# Fitting a nanobody to a helical face of Alba

The nanobody covered a largely hydrophobic surface on the DNA/RNA-binding protein Alba from the TACK group. One helical stretch offered methionine, leucines, threonine and histidine, while another presented lysines and a phenylalanine before running into a loop.

Target sequence: MSENTVIVGQKPTMNYVLACLTLFHQGFNDVVIKARGKAISKAVDVANIVQKKFIPTVKVKSLELGSERLVTEKGNVVNLSTITITLTKR

Starting nanobody: EVQLVESGGGLVQAGGSLRLSCVASGIGADFIYMAWYRQPPGNERDWVATIVPSLTFYADSVKGRFTVSRDNAKNTLYLQMNSLEPEDTATYYCWDVERDIWGQGTLVTVSS

Numbering is sequential along each chain and follows no antibody scheme. Every structure and effect described here was computed by a predictive model, not measured. Each step altered the best design so far, called the incumbent.

## Step 1: L55T

The change L55T shortened a binder CDR2 leucine that lay against target L21, T22 and H25. The variant was predicted to show far weaker binding than the incumbent. No reliable binding arrangement emerged, perhaps because threonine was too small and polar to cover this patch.

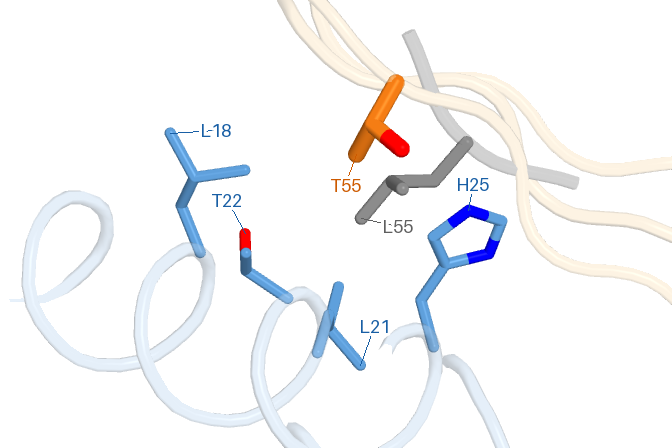
L55T beside target L18, L21, T22 and H25, with the old side chain gray, the new one orange and target residues blue. Each close-up shows one of several predicted models, with close polar atoms joined by dashes; the text follows the consensus of the predictions, so the two can differ.

## Step 2: F57W

F57W enlarged a CDR2 ring that rested on target L21, H25 and I55. The mutant was expected to bind much less avidly than the incumbent. Its placement was uncertain, and the broader indole may not have fitted between these residues.

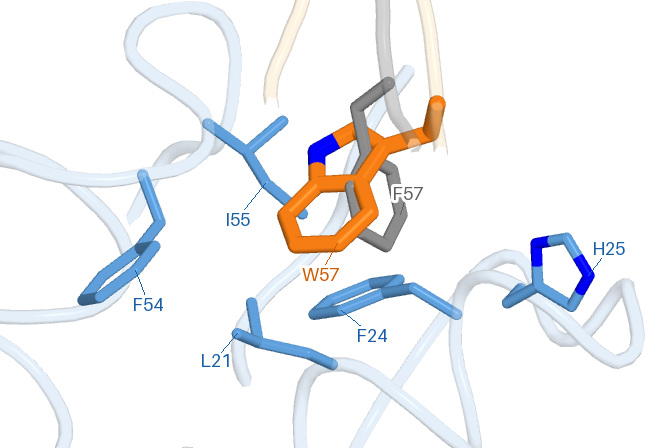
F57W with target L21, F24, H25, F54 and I55.

## Step 3: T50V and L55I

T50V and L55I were made together in CDR2. Binder T50 had touched target F54 and hydrogen-bonded to its backbone, while L55 had met target L21, T22 and H25. The pair pushed predicted binding sharply downward. No dependable complex was found. Valine lacks threonine's hydrogen-bonding hydroxyl, but this step could not separate the two changes.

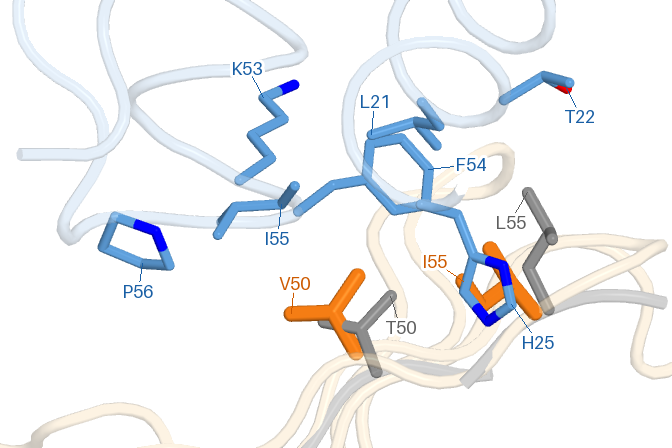
T50V and L55I laid onto the earlier pose, with target L21, T22, H25, K53, F54, I55 and P56.

## Step 4: I32L

I32L altered a CDR1 residue with no lasting target contact. The variant bound better, according to the prediction, and became the incumbent. Leucine made no steady contact either, so the contacts did not explain the gain. An effect on loop shape was one possibility.

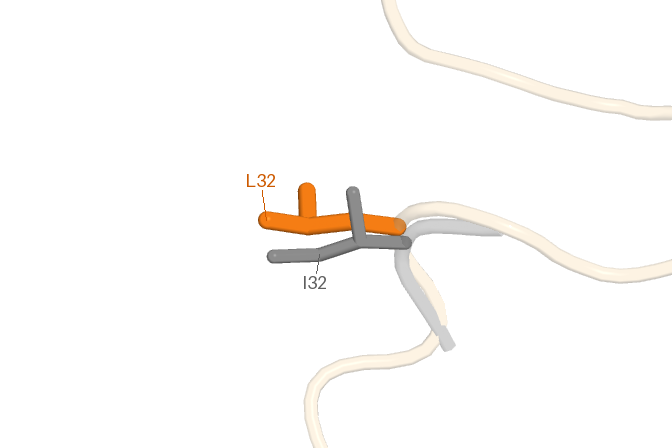
I32L, with no target residue near enough to draw.

## Step 5: F57Y

F57Y added a hydroxyl to the binder ring lying on target L21, H25 and I55. The computed outcome for binding was a steep decline. The nanobody could not be placed with confidence, possibly because this site had neither room nor a partner for the hydroxyl.

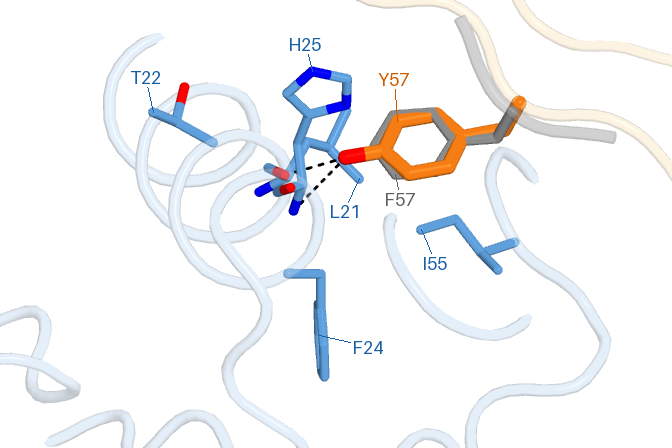
F57Y with target L21, T22, F24, H25 and I55.

## Step 6: L55I

L55I, now alone, moved the branch point of the side chain covering target L21, T22 and H25. Predicted binding was on par with the incumbent, which was retained. Isoleucine kept those contacts, and binder F57 also reached target F24. This tolerance pointed to T50V as the liability in step 3, although that variant had lacked I32L.

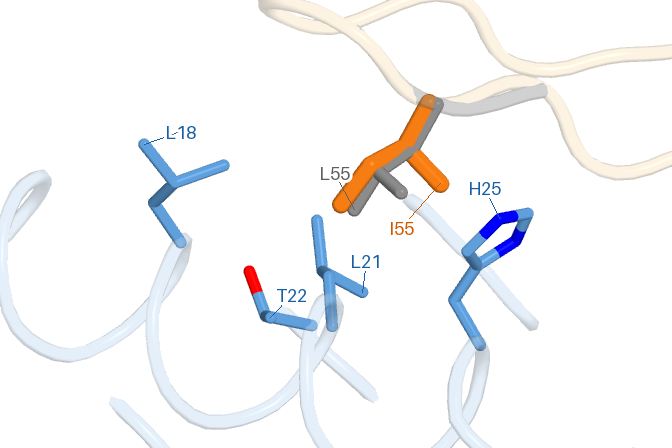
L55I with target L18, L21, T22 and H25.

## Step 7: T50Y

T50Y replaced the binder threonine that touched target F54 and bonded to its backbone. The mutant was expected to bind far less avidly than the incumbent. The nanobody sat differently, its tyrosine lying against target L18, L21 and H25 and hydrogen-bonding to that histidine. The ring was probably too bulky for the original site.

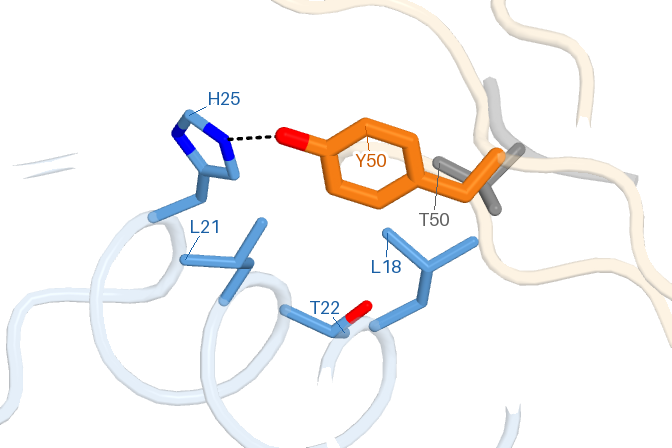
T50Y with target L18, L21, T22 and H25, the old binder laid onto the new pose.

## Step 8: L55F

L55F put a ring where leucine had met target L21, T22 and H25. It pushed modelled binding downward. Phenylalanine kept those neighbours and binder F57 gained target F24, but binder V52 lost target L21. Framework Y37 and W47 also lost their hydrogen bonds to the backbones of target K53 and F54, respectively. The extra bulk may have nudged the whole interface.

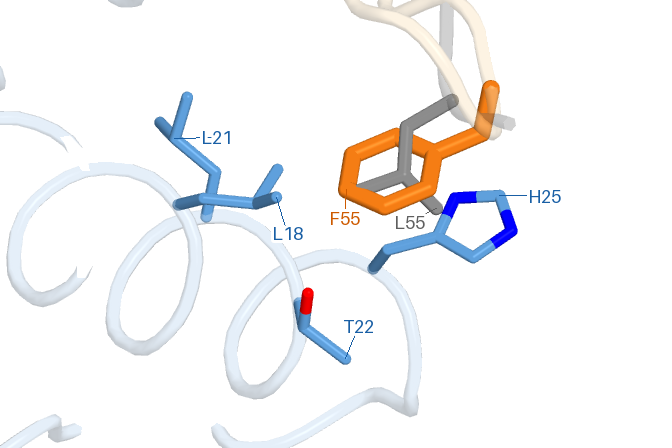
L55F with target L18, L21, T22 and H25.

## Step 9: V97T

V97T exchanged a methyl for a hydroxyl in CDR3, where valine had touched target K53 and F54. The variant bound better in the prediction and became the incumbent.

T97 stayed against target K53 and hydrogen-bonded to it through the binder backbone. This apparently outweighed losing the Y37 and W47 hydrogen bonds and the contact between binder V52 and target L18. Threonine may have suited the lysine's polar surroundings while preserving valine's branched shape.

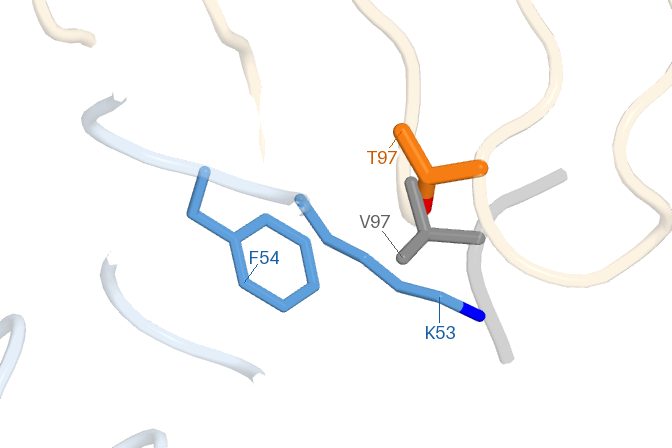
V97T with target K53 and F54.

## Step 10: T50V and T56Q

T50V was paired with T56Q in CDR2. Binder T50 had held target F54 by packing and a hydrogen bond, whereas T56 had only grazed target H25. The predicted outcome for binding was a large decline. No convincing arrangement remained. Loss of the hydroxyl at position 50 was again a plausible cause, though T56Q could have contributed.

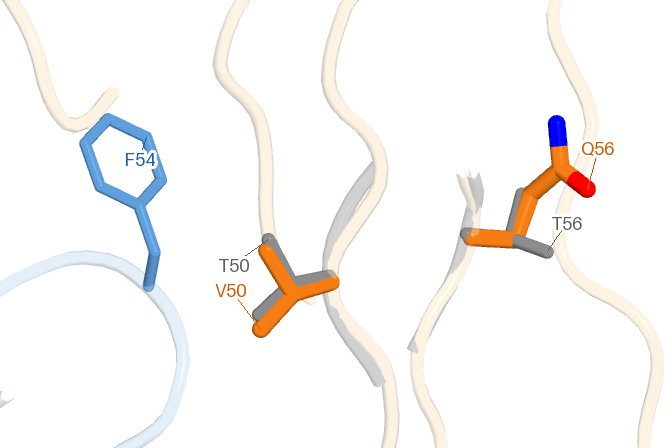
T50V and T56Q laid onto the earlier pose, with target F54.

## Step 11: T56M and F57Y

T56M and F57Y altered adjacent binder residues, the first brushing target H25 and the second resting on target L21, H25 and I55. The variant was predicted to show much weaker binding than the incumbent. Its position on Alba was unresolved. Given step 5, F57Y may have sufficed, leaving methionine's effect unknown.

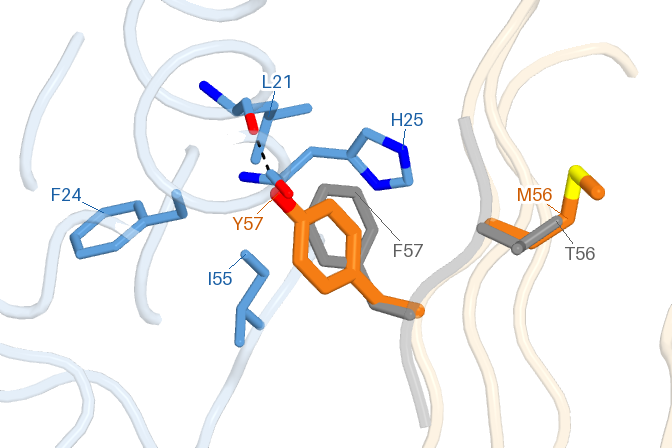
T56M and F57Y with target L21, F24, H25 and I55.

## Step 12: L55T

L55T was applied to the design carrying I32L and V97T, whose leucine touched target L21 and H25. The mutant was expected to bind far less avidly than the incumbent. Again no trustworthy complex emerged, suggesting that gains elsewhere had not relieved the need for a hydrophobic side chain here.

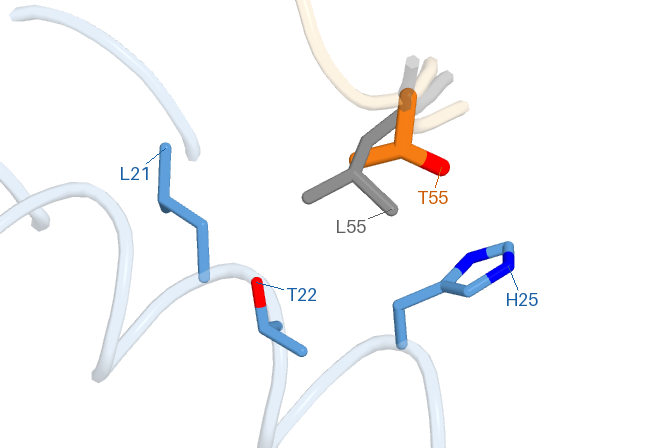
L55T with target L21, T22 and H25.

## Step 13: L55I

L55I exchanged the same leucine, on target L21 and H25, for its isomer. This time it pushed predicted binding downward. Isoleucine kept both contacts and added target T22, while binder F57 gained target F24, so the contacts did not account for the decline. A change tolerated in one background need not be tolerated in another.

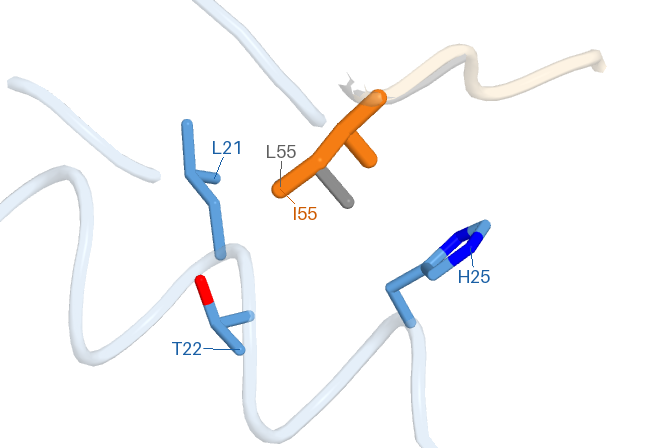
L55I with target L21, T22 and H25.

## Step 14: E98D

E98D shortened an acidic CDR3 residue that by then only skimmed target K53. The variant bound about equally in the model, and the incumbent stayed. Aspartate made no persistent contact, suggesting that glutamate's longer reach had contributed little.

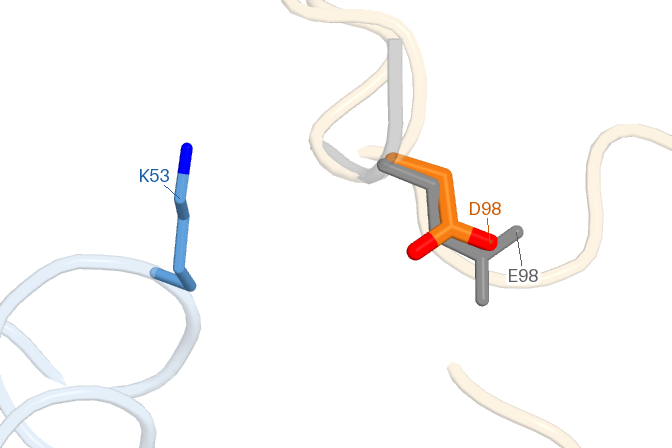
E98D with target K53.

## Step 15: T97N

T97N replaced the binder threonine that leaned on target K53 and formed a backbone hydrogen bond to it. The computed outcome for binding was a severe decline. Asparagine touched target F54 instead and lost both interactions with the lysine. Unlike valine and threonine, it lacks a branch at the beta carbon, which may have helped position the loop.

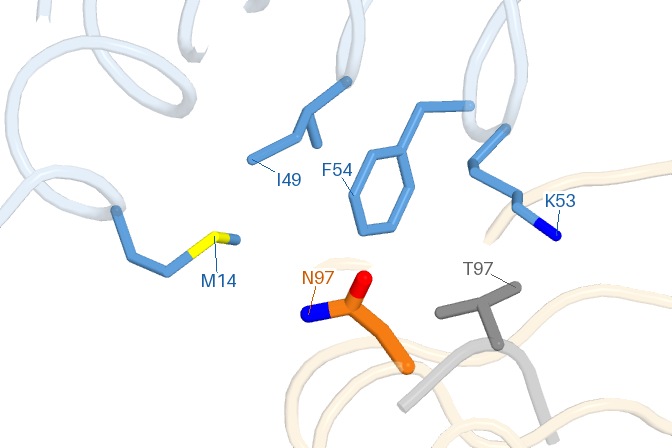
T97N with target M14, I49, K53 and F54.

## Step 16: L55S and W95Y

L55S and W95Y shrank the CDR2 leucine on target L21 and H25 and the CDR3 tryptophan on target K53. The variant was predicted to show far weaker binding than the incumbent. It had no well-defined placement. Serine plausibly shared threonine's shortcomings at position 55, but neither change was tested alone.

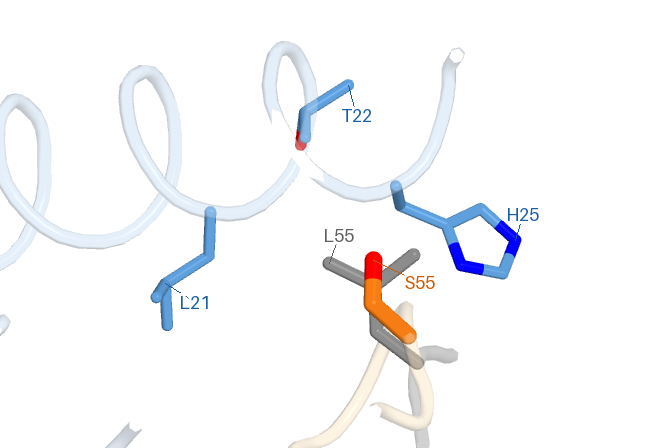
L55S with target L21, T22 and H25.

## Step 17: L55R

L55R introduced a long, charged side chain where leucine had covered target L21 and H25. The mutant was expected to bind much less avidly than the incumbent. The nanobody adopted another orientation, with arginine making no steady target contact. Burying a charge against this patch was probably too costly.

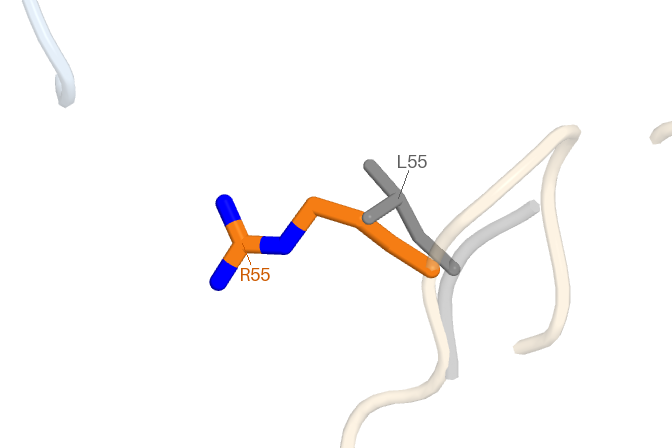
L55R with the old binder laid onto the new pose and no target residue near enough to draw.

## Step 18: P53L and R99K

P53L in CDR2 accompanied R99K in CDR3. Neither old residue touched the target steadily in the incumbent, although binder P53 had met target L18 at the start. Together they pushed predicted binding upward, and both were kept. Binder L53 lay against target L18, while K99 made no lasting contact. The hydrophobic contact offered a plausible explanation, but neither change could be credited separately.

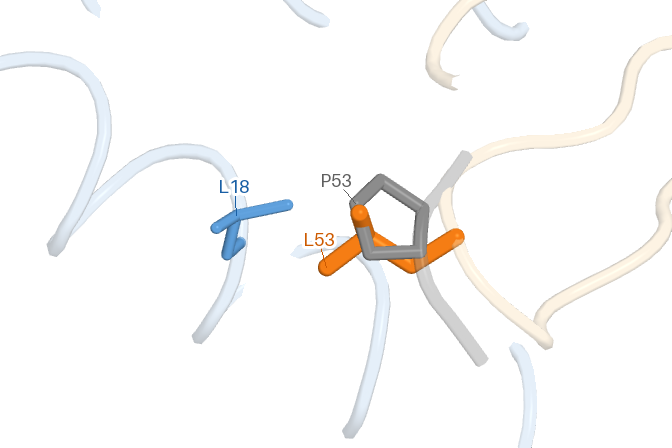
P53L with target L18.

## What the predictions favored

The best design carried I32L, P53L, V97T and R99K and was predicted to bind far better than the starting nanobody.

Final sequence: EVQLVESGGGLVQAGGSLRLSCVASGIGADFLYMAWYRQPPGNERDWVATIVLSLTFYADSVKGRFTVSRDNAKNTLYLQMNSLEPEDTATYYCWDTEKDIWGQGTLVTVSS

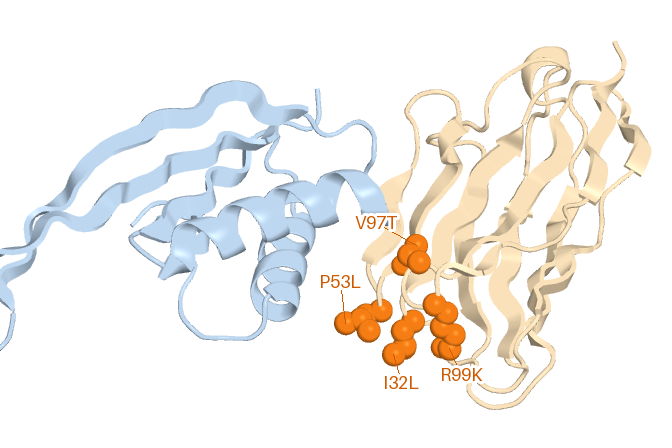
The final complex, with the target pale blue, the binder pale orange and the changed side chains as orange spheres.

The predictions favored a closely fitted hydrophobic CDR2. Binder L55 covered target L21 and H25, binder F57 met target L21, F24, H25 and I55, and binder V52 bridged target L21 and F54. Leucine at binder position 53 reached target L18, and the small, hydroxyl-bearing T50 bonded to the backbone of target F54.

In CDR3, W95 and T97 held target K53, with a polar, beta-branched side chain preferred at 97. Two unvaried binder aromatics completed the interface: Y33 on target M14 and F54, and W47 on target I55, P56 and T57. Away from the contacts, leucine was preferred to isoleucine at binder position 32.

The predictions argued against polar, charged or aromatic residues at binder position 55, tyrosine or tryptophan at 57, asparagine at 97, and tyrosine or probably valine at 50. On this face of Alba, they favored matching shape and polarity over simply adding bulk.